# Designing a nanobody against arsenate reductase

The target is arsenate reductase from Actinocatenispora sera.

Target sequence: MTSWVPGACTLPTVDQPLRQAEFDDVFAESGRCVERTADTAVRVEFEPAAAVAARLADLAMRECSCCSFFGFTLRMSDGRLLLDVEVPAAHLPVLDALAARATSAIPGARA

Starting nanobody, numbered sequentially rather than by an antibody scheme: QVQLVESGGGLVQAGGSLRLSCAASGRTSSIIVVGWFRQAPGKEREFVAVVSWRRDGTDYAHSVKGRFTISRDNAKNTVYLQMNSLKPEDTAVYYCAVAAIGEFGSTERYWGQGTQVTVSS

Here is the predicted structure of the unmutated complex.
Amino acid sequence: MTSWVPGACTLPTVDQPLRQAEFDDVFAESGRCVERTADTAVRVEFEPAAAVAARLADLAMRECSCCSFFGFTLRMSDGRLLLDVEVPAAHLPVLDALAARATSAIPGARA
Amino acid sequence: QVQLVESGGGLVQAGGSLRLSCAASGRTSSIIVVGWFRQAPGKEREFVAVVSWRRDGTDYAHSVKGRFTISRDNAKNTVYLQMNSLKPEDTAVYYCAVAAIGEFGSTERYWGQGTQVTVSS
Repeated sequence: MTSWVPGACTLPTVDQPLRQAEFDDVFAESGRCVERTADTAVRVEFEPAAAVAARLADLAMRECSCCSFFGFTLRMSDGRLLLDVEVPAAHLPVLDALAARATSAIPGARA
Repeated sequence: QVQLVESGGGLVQAGGSLRLSCAASGRTSSIIVVGWFRQAPGKEREFVAVVSWRRDGTDYAHSVKGRFTISRDNAKNTVYLQMNSLKPEDTAVYYCAVAAIGEFGSTERYWGQGTQVTVSS
């Protein structure tokens, strides 16, 4: 697999096929919308179900373990389930790739 | 959960072909992706090919692209790896692996026991 990230990441996230397929699946099955909340931040809203939250926490933790520049925040409040993804400016191409995959996978977000 | 049985390995001369099969059983509706990986003696396991179970999509390691083809048959719960133009460096134990959605929503991974492929020069 070709790495697109600096030496701080031990495995390329968007190029790792199984991990990418896992994110694609949760976006497609449970994602509701994607919003770029800042140059360096993306928010994805999901169906607010316990199984979805557990899945997101699992994926986010595994991703942080290999790519420590990711900041993930999982918010469960007001009947909403939100995943915020932040990166330093040096890693914007990685965030762009993640946002593009979420947009492509979430029904209706591609409009 | 999911049980995986690989088959189709063996000894083949360089330039030859083999077709590996990975038969899945158990909670197969929970599978989201199936991949092939390989490990040669003294080396770390490496990615070979992957196919999405629920959506369109395949991907390949650069070293096998154009020579290997992954395919699936959901009716038979089976994934295939067609390996053509085999080289001695393709010699390895080939493993089938799945990522599946667990009972409580976490992602679970299951591995087969592997099948040996030996390519003689």

All structures and binding effects here are computed predictions, not laboratory results.

## Design 1

Q: What happens when the binder's CDR3 loop takes two substitutions, phenylalanine 104 to leucine and glycine 105 to leucine?

A: The result is a predicted loss, so the starting nanobody remains the current lead. Phe104 and Gly105 only graze the target's Ala54 and Arg55, respectively. The variant cannot be placed reliably on the target, and those faint contacts do not explain why.

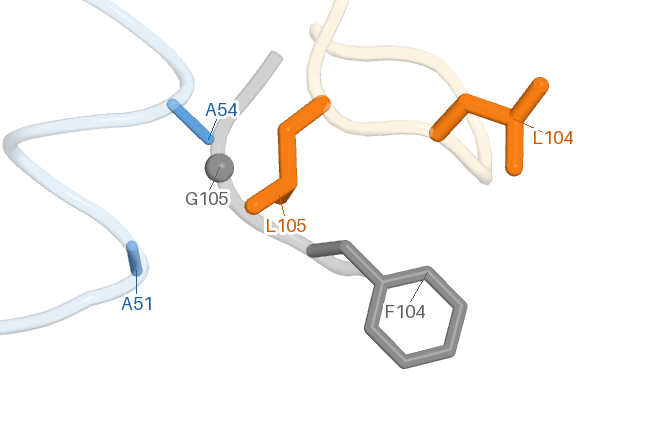
Phenylalanine 104 to leucine and glycine 105 to leucine, with old side chains gray, new ones orange and the target's Ala51 and Ala54 blue. Only one of the repeated predictions is pictured each time, with dashes for its possible hydrogen bonds; the text goes by what most predictions agree on, which may be fewer bonds.

## Design 2

Q: What if the binder's phenylalanine 104 to leucine is paired with glycine 105 to phenylalanine?

A: Predicted binding is essentially unchanged, and the lead stays. Phe105 rests against the target's Ala51 and Ala54, and the binder's Thr107 adds a hydrogen bond to target Glu22, while Leu104 finds no lasting partner. Extra contacts need not add up to an advantage.

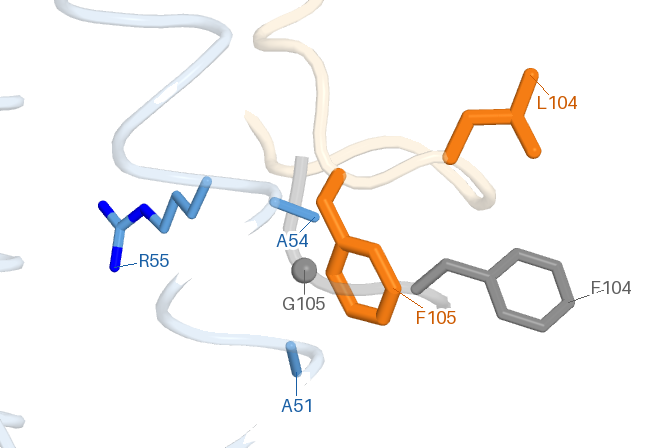
Phenylalanine 104 to leucine and glycine 105 to phenylalanine near target Ala51, Ala54 and Arg55.

## Design 3

Q: How does the binder fare with threonine 107 to valine and arginine 109 to aspartate, both in CDR3?

A: It suffers a large predicted loss, with no dependable binding pose. In the lead, Thr107 touches the target's Glu22, while Arg109 forms a salt bridge with that glutamate and lies against target Leu18. Aspartate may turn attraction into repulsion, although valine also removes a hydroxyl and could share the blame.

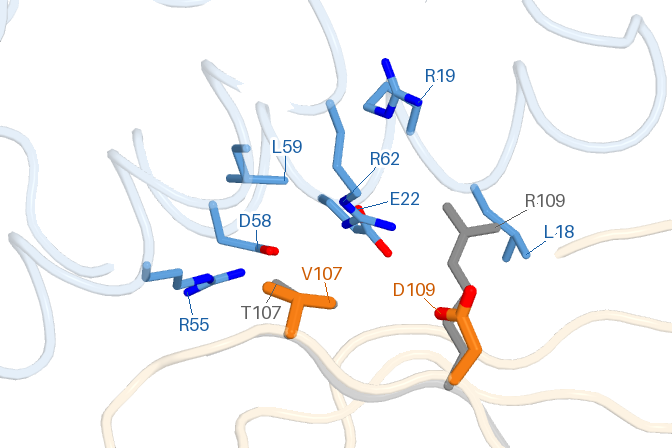
Threonine 107 to valine and arginine 109 to aspartate near target Leu18, Glu22 and Arg62.

## Design 4

Q: What follows from the binder substitutions arginine 55 to tyrosine, in CDR2, and glycine 105 to proline?

A: There is no clear predicted change, and neither is kept. Tyr55 gives up the arginine's salt bridge to target Asp25, keeps contact with Ala28, and both touches and hydrogen-bonds to Glu29. Pro105 settles against target Ala54 and Arg55, and the binder's Thr107 hydrogen-bonds to target Glu22. The trades may simply cancel.

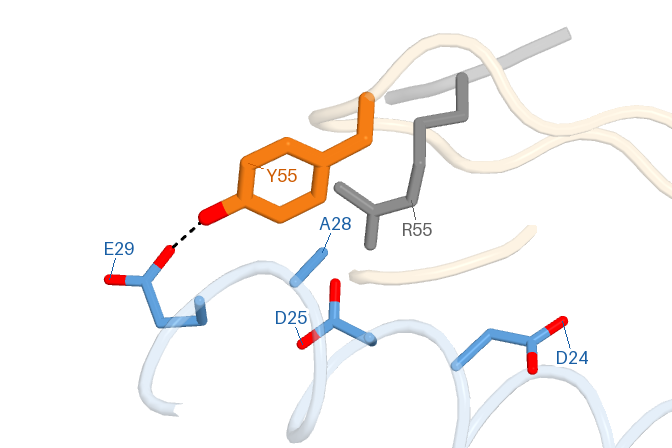
Arginine 55 to tyrosine beside target Asp25, Ala28 and Glu29.

## Design 5

Q: And if the binder's arginine 55 to tyrosine comes with isoleucine 101 to leucine, in CDR3?

A: This pair brings a predicted gain and becomes the current lead. In place of the old salt bridge, Tyr55 lies across the target's Asp25, Ala28 and Glu29, hydrogen-bonding to the last. Leu101 contacts target Arg55 just as isoleucine did, and the binder's Arg54 gains a salt bridge to target Glu29. A ring with a hydroxyl plausibly suits this partly acidic helix face, but neither substitution is tested alone here.

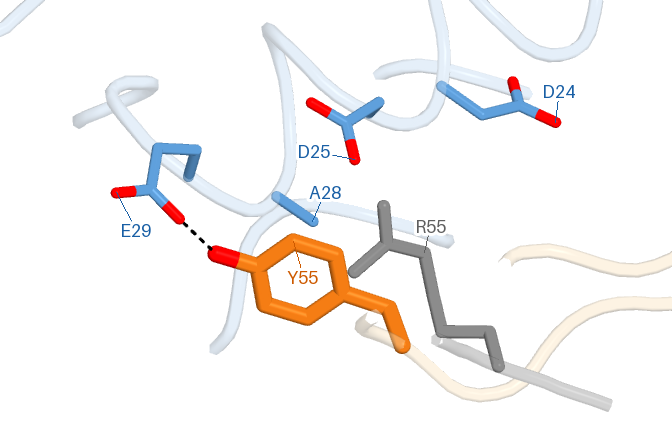
Arginine 55 to tyrosine with target Asp25, Ala28 and Glu29.

## Design 6

Q: What does isoleucine 32 to tryptophan do in the binder's CDR1?

A: It causes a large predicted loss and is dropped. Ile32 sits against the target's Asp25, whereas the tryptophan variant has no convincing placement. A broad, rigid double ring may be too much for this spot.

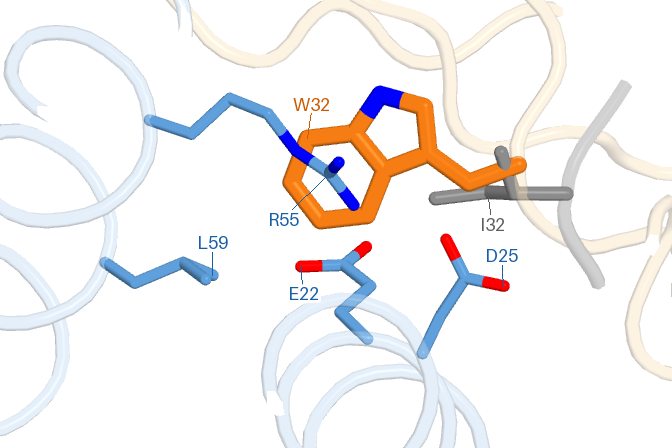
Isoleucine 32 to tryptophan near target Glu22, Asp25 and Arg55.

## Design 7

Q: What is the effect of threonine 107 to asparagine with arginine 109 to aspartate in the binder?

A: A large predicted loss follows, and the pose becomes uncertain. In the current lead, Thr107 hydrogen-bonds to the target's Glu22 and Arg62, and Arg109 forms salt bridges with Asp15 and Glu22. Asp109 is common to this design and design 3, making charge reversal the likely culprit, though it is never isolated.

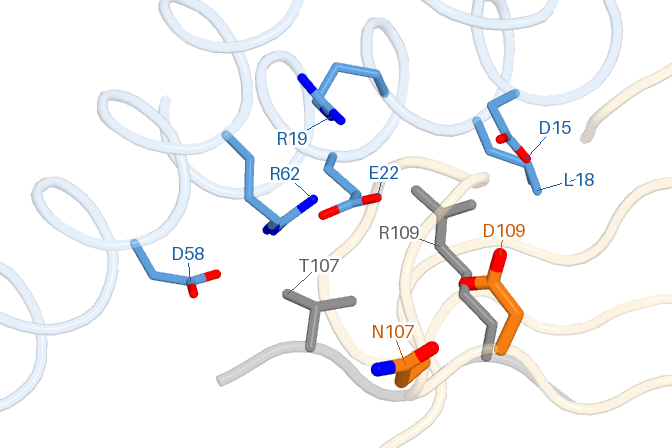
Threonine 107 to asparagine and arginine 109 to aspartate, overlaid on the earlier design's pose near target Asp15, Glu22 and Arg62.

## Design 8

Q: How do the binder substitutions tyrosine 55 to arginine and threonine 107 to glutamate perform?

A: Together they give a predicted loss, leaving the lead in place. The binder's Arg55 replaces tyrosine's hydrogen bond with salt bridges to target Asp25 and Glu29. Glu107 pairs with target Arg62 but also presses against Glu22, a like charge. That repulsion, the missing ring, or both could outweigh the new salt bridges.

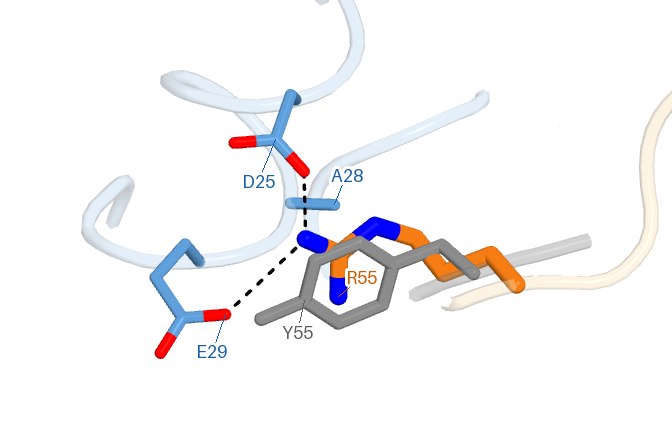
Tyrosine 55 to arginine beside target Asp25, Ala28 and Glu29.

## Design 9

Q: What comes of serine 106 to lysine and threonine 107 to phenylalanine in the binder's CDR3?

A: The outcome is a predicted loss, and both are discarded. Lys106, like serine, scarcely reaches the target's Asp58. Phe107 lies against target Glu22, Arg55 and Leu59 and has a backbone hydrogen bond to Arg62, but threonine's hydrogen bond to Glu22 is gone. The binder's Tyr55 also slips off target Asp25. Covering an acid with a ring that offers no hydrogen bond may be costly.

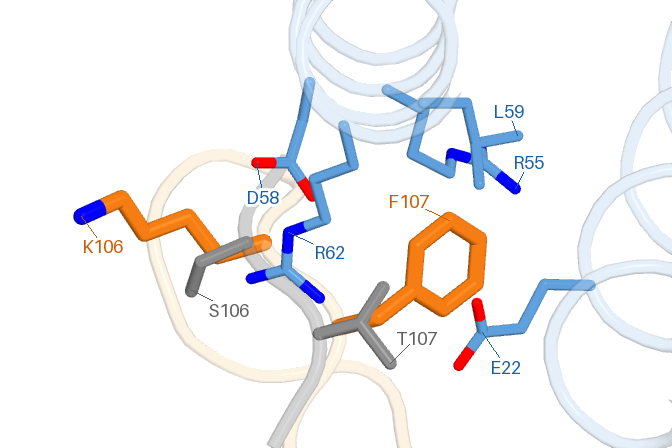
Serine 106 to lysine and threonine 107 to phenylalanine near target Glu22, Asp58, Leu59 and Arg62.

## Design 10

Q: How does the binder respond to leucine 101 to glutamate?

A: Predicted binding holds about level, so leucine stays. Leu101 rests on the target's Arg55, but glutamate only brushes it, despite their opposite charges. Elsewhere, binder Asp59 gains a salt bridge to target Arg101, while binder Arg54 loses its bridge to target Glu29. These shifts may offset each other.

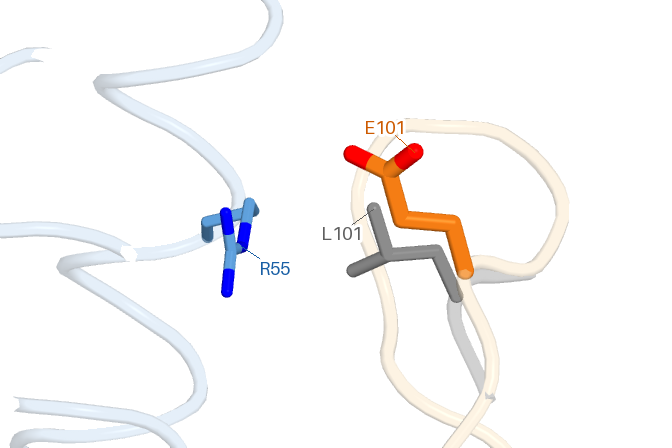
Leucine 101 to glutamate beside target Arg55.

## Design 11

Q: What about the binder's valine 33 to isoleucine, in CDR1, together with leucine 101 to proline?

A: The pair is set aside after a large predicted loss. Ile33 keeps valine's contact with target Ala21 and adds Leu18. However, Pro101 loses the hold on target Arg55, and binder Ala99 comes away from target Glu22. Proline restricts the backbone and may distort CDR3, though the larger residue at 33 could also contribute.

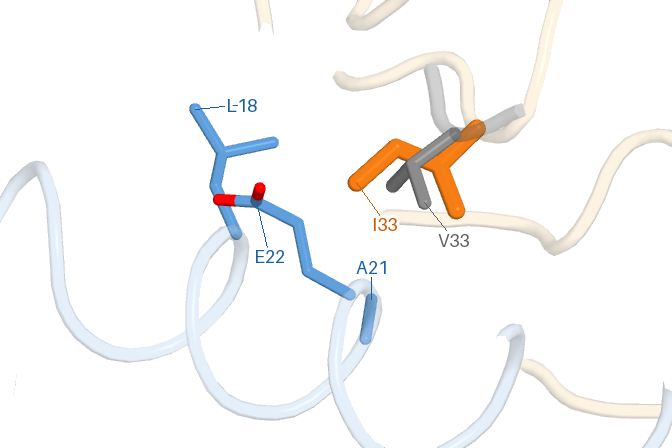
Valine 33 to isoleucine near target Leu18, Ala21 and Glu22.

## Design 12

Q: Where do isoleucine 32 to leucine and tyrosine 55 to arginine leave the binder?

A: They leave it with a large predicted loss, and the current lead stands. Leu32 touches the target's Arg55 instead of Asp25. The binder's Arg55 again trades tyrosine's hydrogen bond for salt bridges to target Asp25 and Glu29. These contacts do not account for so steep a drop.

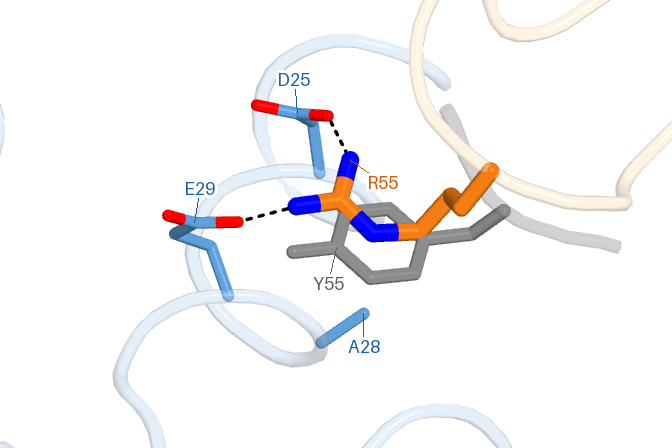
Tyrosine 55 to arginine with target Asp25, Ala28 and Glu29.

## Design 13

Q: What results from tyrosine 55 to aspartate alone in the binder?

A: A predicted loss results, so tyrosine is retained. Its contacts with the target's Asp25, Ala28 and Glu29 vanish, and aspartate makes no stable ones of its own. A short, negative side chain is probably a poor match for this acidic patch. New backbone hydrogen bonds from binder Thr107 to target Asp58 and Arg62 do not make up the difference.

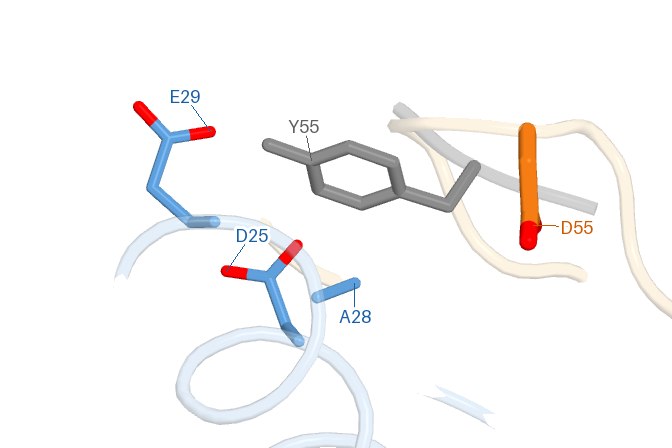
Tyrosine 55 to aspartate near target Asp25, Ala28 and Glu29.

## Design 14

Q: What happens with the binder's valine 33 to isoleucine plus arginine 54 to glycine, in CDR2?

A: The model returns a large predicted loss and no trustworthy pose. In the lead, Val33 touches the target's Ala21, and Arg54 forms salt bridges with Asp25 and Glu29. Glycine can supply neither bridge, a plausible cause, but its effect cannot be separated from that of Ile33.

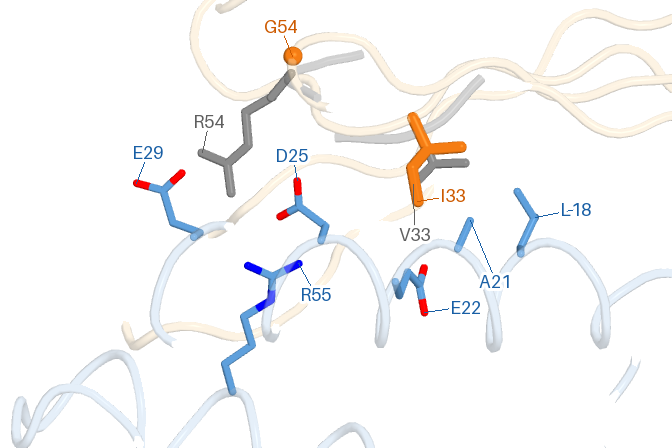
Valine 33 to isoleucine and arginine 54 to glycine near target Ala21, Asp25 and Glu29.

## Design 15

Q: How does the binder do with only arginine 54 to leucine?

A: This too is a large predicted loss, without a reliable pose, and arginine stays. Leucine offers bulk but cannot pair with the target's Asp25 and Glu29. Alongside design 14, this suggests that positive charge matters at binder position 54, even with the target's own Arg55 close by.

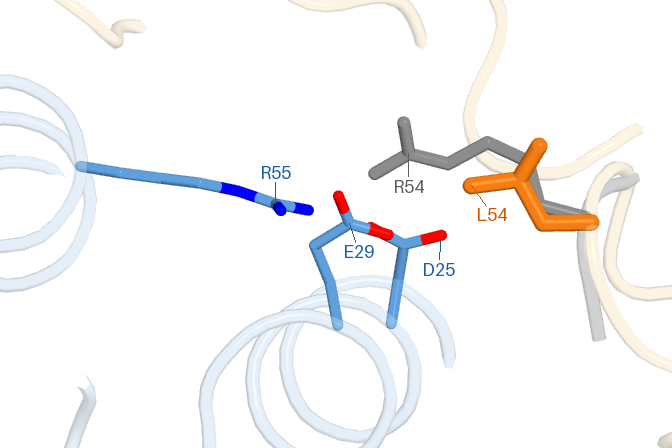
Arginine 54 to leucine, overlaid on the earlier design's pose near target Asp25, Glu29 and Arg55.

## Design 16

Q: What do isoleucine 32 to arginine and threonine 107 to tyrosine do to the binder?

A: They yield a predicted gain, and this design takes over as the current lead. Arg32 keeps isoleucine's contact with target Asp25 and adds salt bridges to Asp25 and Glu29, despite the nearby target Arg55. Tyr107 reaches beyond threonine's Glu22 contact to lie against target Asp25, Arg55 and Leu59. It hydrogen-bonds to Asp25 and the backbone of Glu22, and through its own backbone to Arg62.

The binder's Arg54 and Tyr55 both let go of target Asp25, while its Ser106 and Trp111 pick up target Asp58 and Val14, respectively. Tyrosine's hydroxyl may supply what phenylalanine lacked in design 9, but the credit belongs to the pair of substitutions.

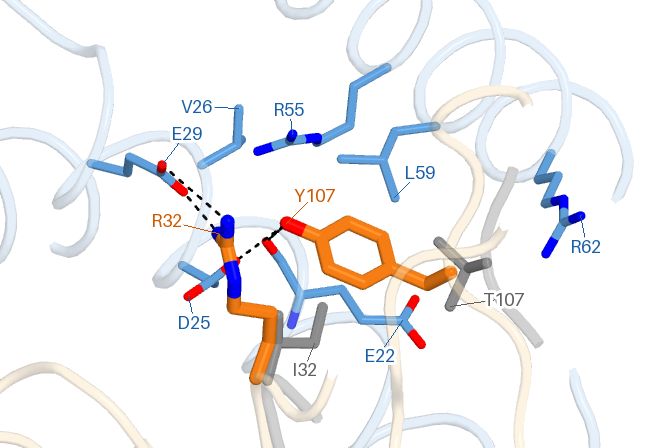
Isoleucine 32 to arginine and threonine 107 to tyrosine among target Glu22, Asp25, Glu29, Arg55 and Leu59.

## Design 17

Q: What is the effect of returning the binder's leucine 101 to isoleucine?

A: The prediction hardly moves, and leucine is kept. Either side chain rests on the target's Arg55. Binder Tyr107 gains a hydrogen bond to the backbone of target Val26, while binder Arg32 loses its bridge to target Glu29 and binder Trp111 leaves target Val14. The two isomers seem interchangeable here, hinting that Tyr55 mattered more in design 5.

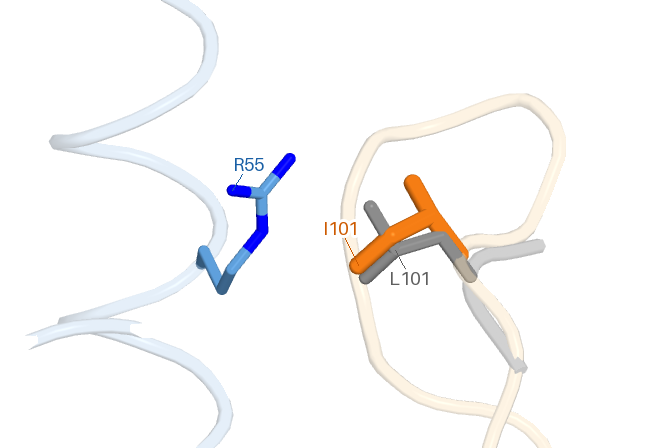
Leucine 101 to isoleucine beside target Arg55.

## Design 18

Q: What does serine 106 to threonine do in the binder's CDR3?

A: It delivers a predicted gain and becomes the current lead. Serine contacts the target's Asp58, while threonine, with its extra methyl group, also reaches Ala54. The binder's neighboring Tyr107 adds a hydrogen bond to the backbone of target Val26. That bond also appears in design 17 without benefit, so the snugger fit at 106 is the likelier reason.

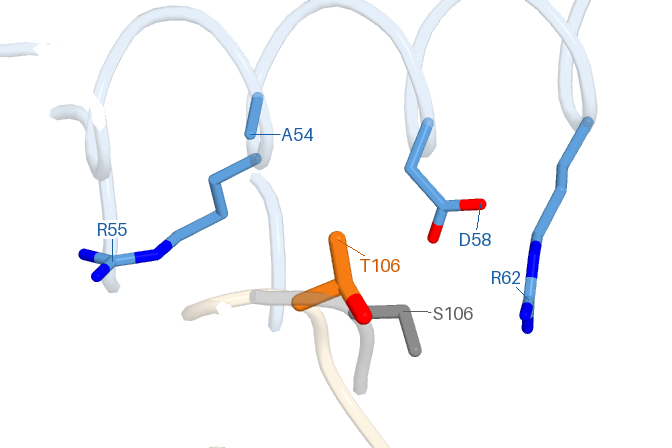
Serine 106 to threonine near target Ala54, Arg55, Asp58 and Arg62.

## The final design

Design 18 is the best overall, with a large predicted gain over the start and a confidently modelled interface. It carries isoleucine 32 to arginine, arginine 55 to tyrosine, isoleucine 101 to leucine, serine 106 to threonine and threonine 107 to tyrosine.

Final sequence: QVQLVESGGGLVQAGGSLRLSCAASGRTSSIRVVGWFRQAPGKEREFVAVVSWRYDGTDYAHSVKGRFTISRDNAKNTVYLQMNSLKPEDTAVYYCAVAALGEFGTYERYWGQGTQVTVSS

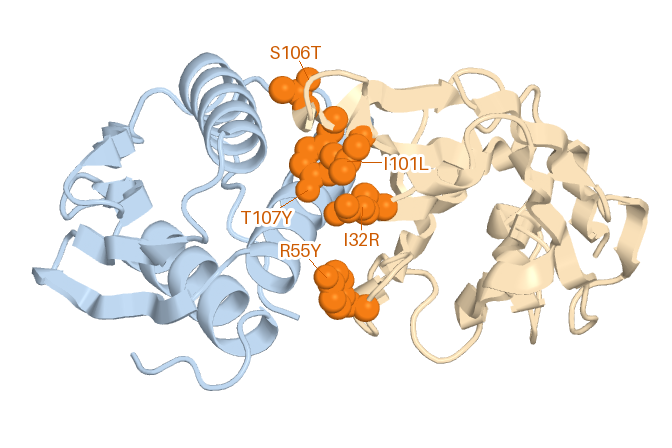
The final complex, with the target pale blue, the binder pale orange and side chains that differ from the start as orange spheres.

## What this target wants from a binder

The predictions favor positive charges and hydrogen-bond donors along the target's acidic helical surface. Binder Arg32 pairs with target Asp25 and Glu29, binder Arg54 with Glu29, and binder Arg109 with Asp15 and Glu22. Tyrosines at binder positions 55 and 107 combine broad contact with hydrogen bonding, the first at target Ala28 and Glu29, the second spanning from Glu22 and Asp25 to Arg55 and Leu59.

Around these, the predictions favor modest side chains: leucine or isoleucine at binder position 101 against target Arg55, and threonine at 106 against target Ala54 and Asp58. The binder's framework residues Phe37, Arg45, Phe47 and Trp111 cover the nonpolar patch of target Val14, Pro17 and Leu18.

The predictions argue against removing the binder's Arg54, or placing tryptophan at 32 or aspartate at 55. Aspartate at 109, proline at 101 and isoleucine at 33 also look unfavorable, though each appears only in paired substitutions. Extra contacts or salt bridges alone do not guarantee a predicted gain.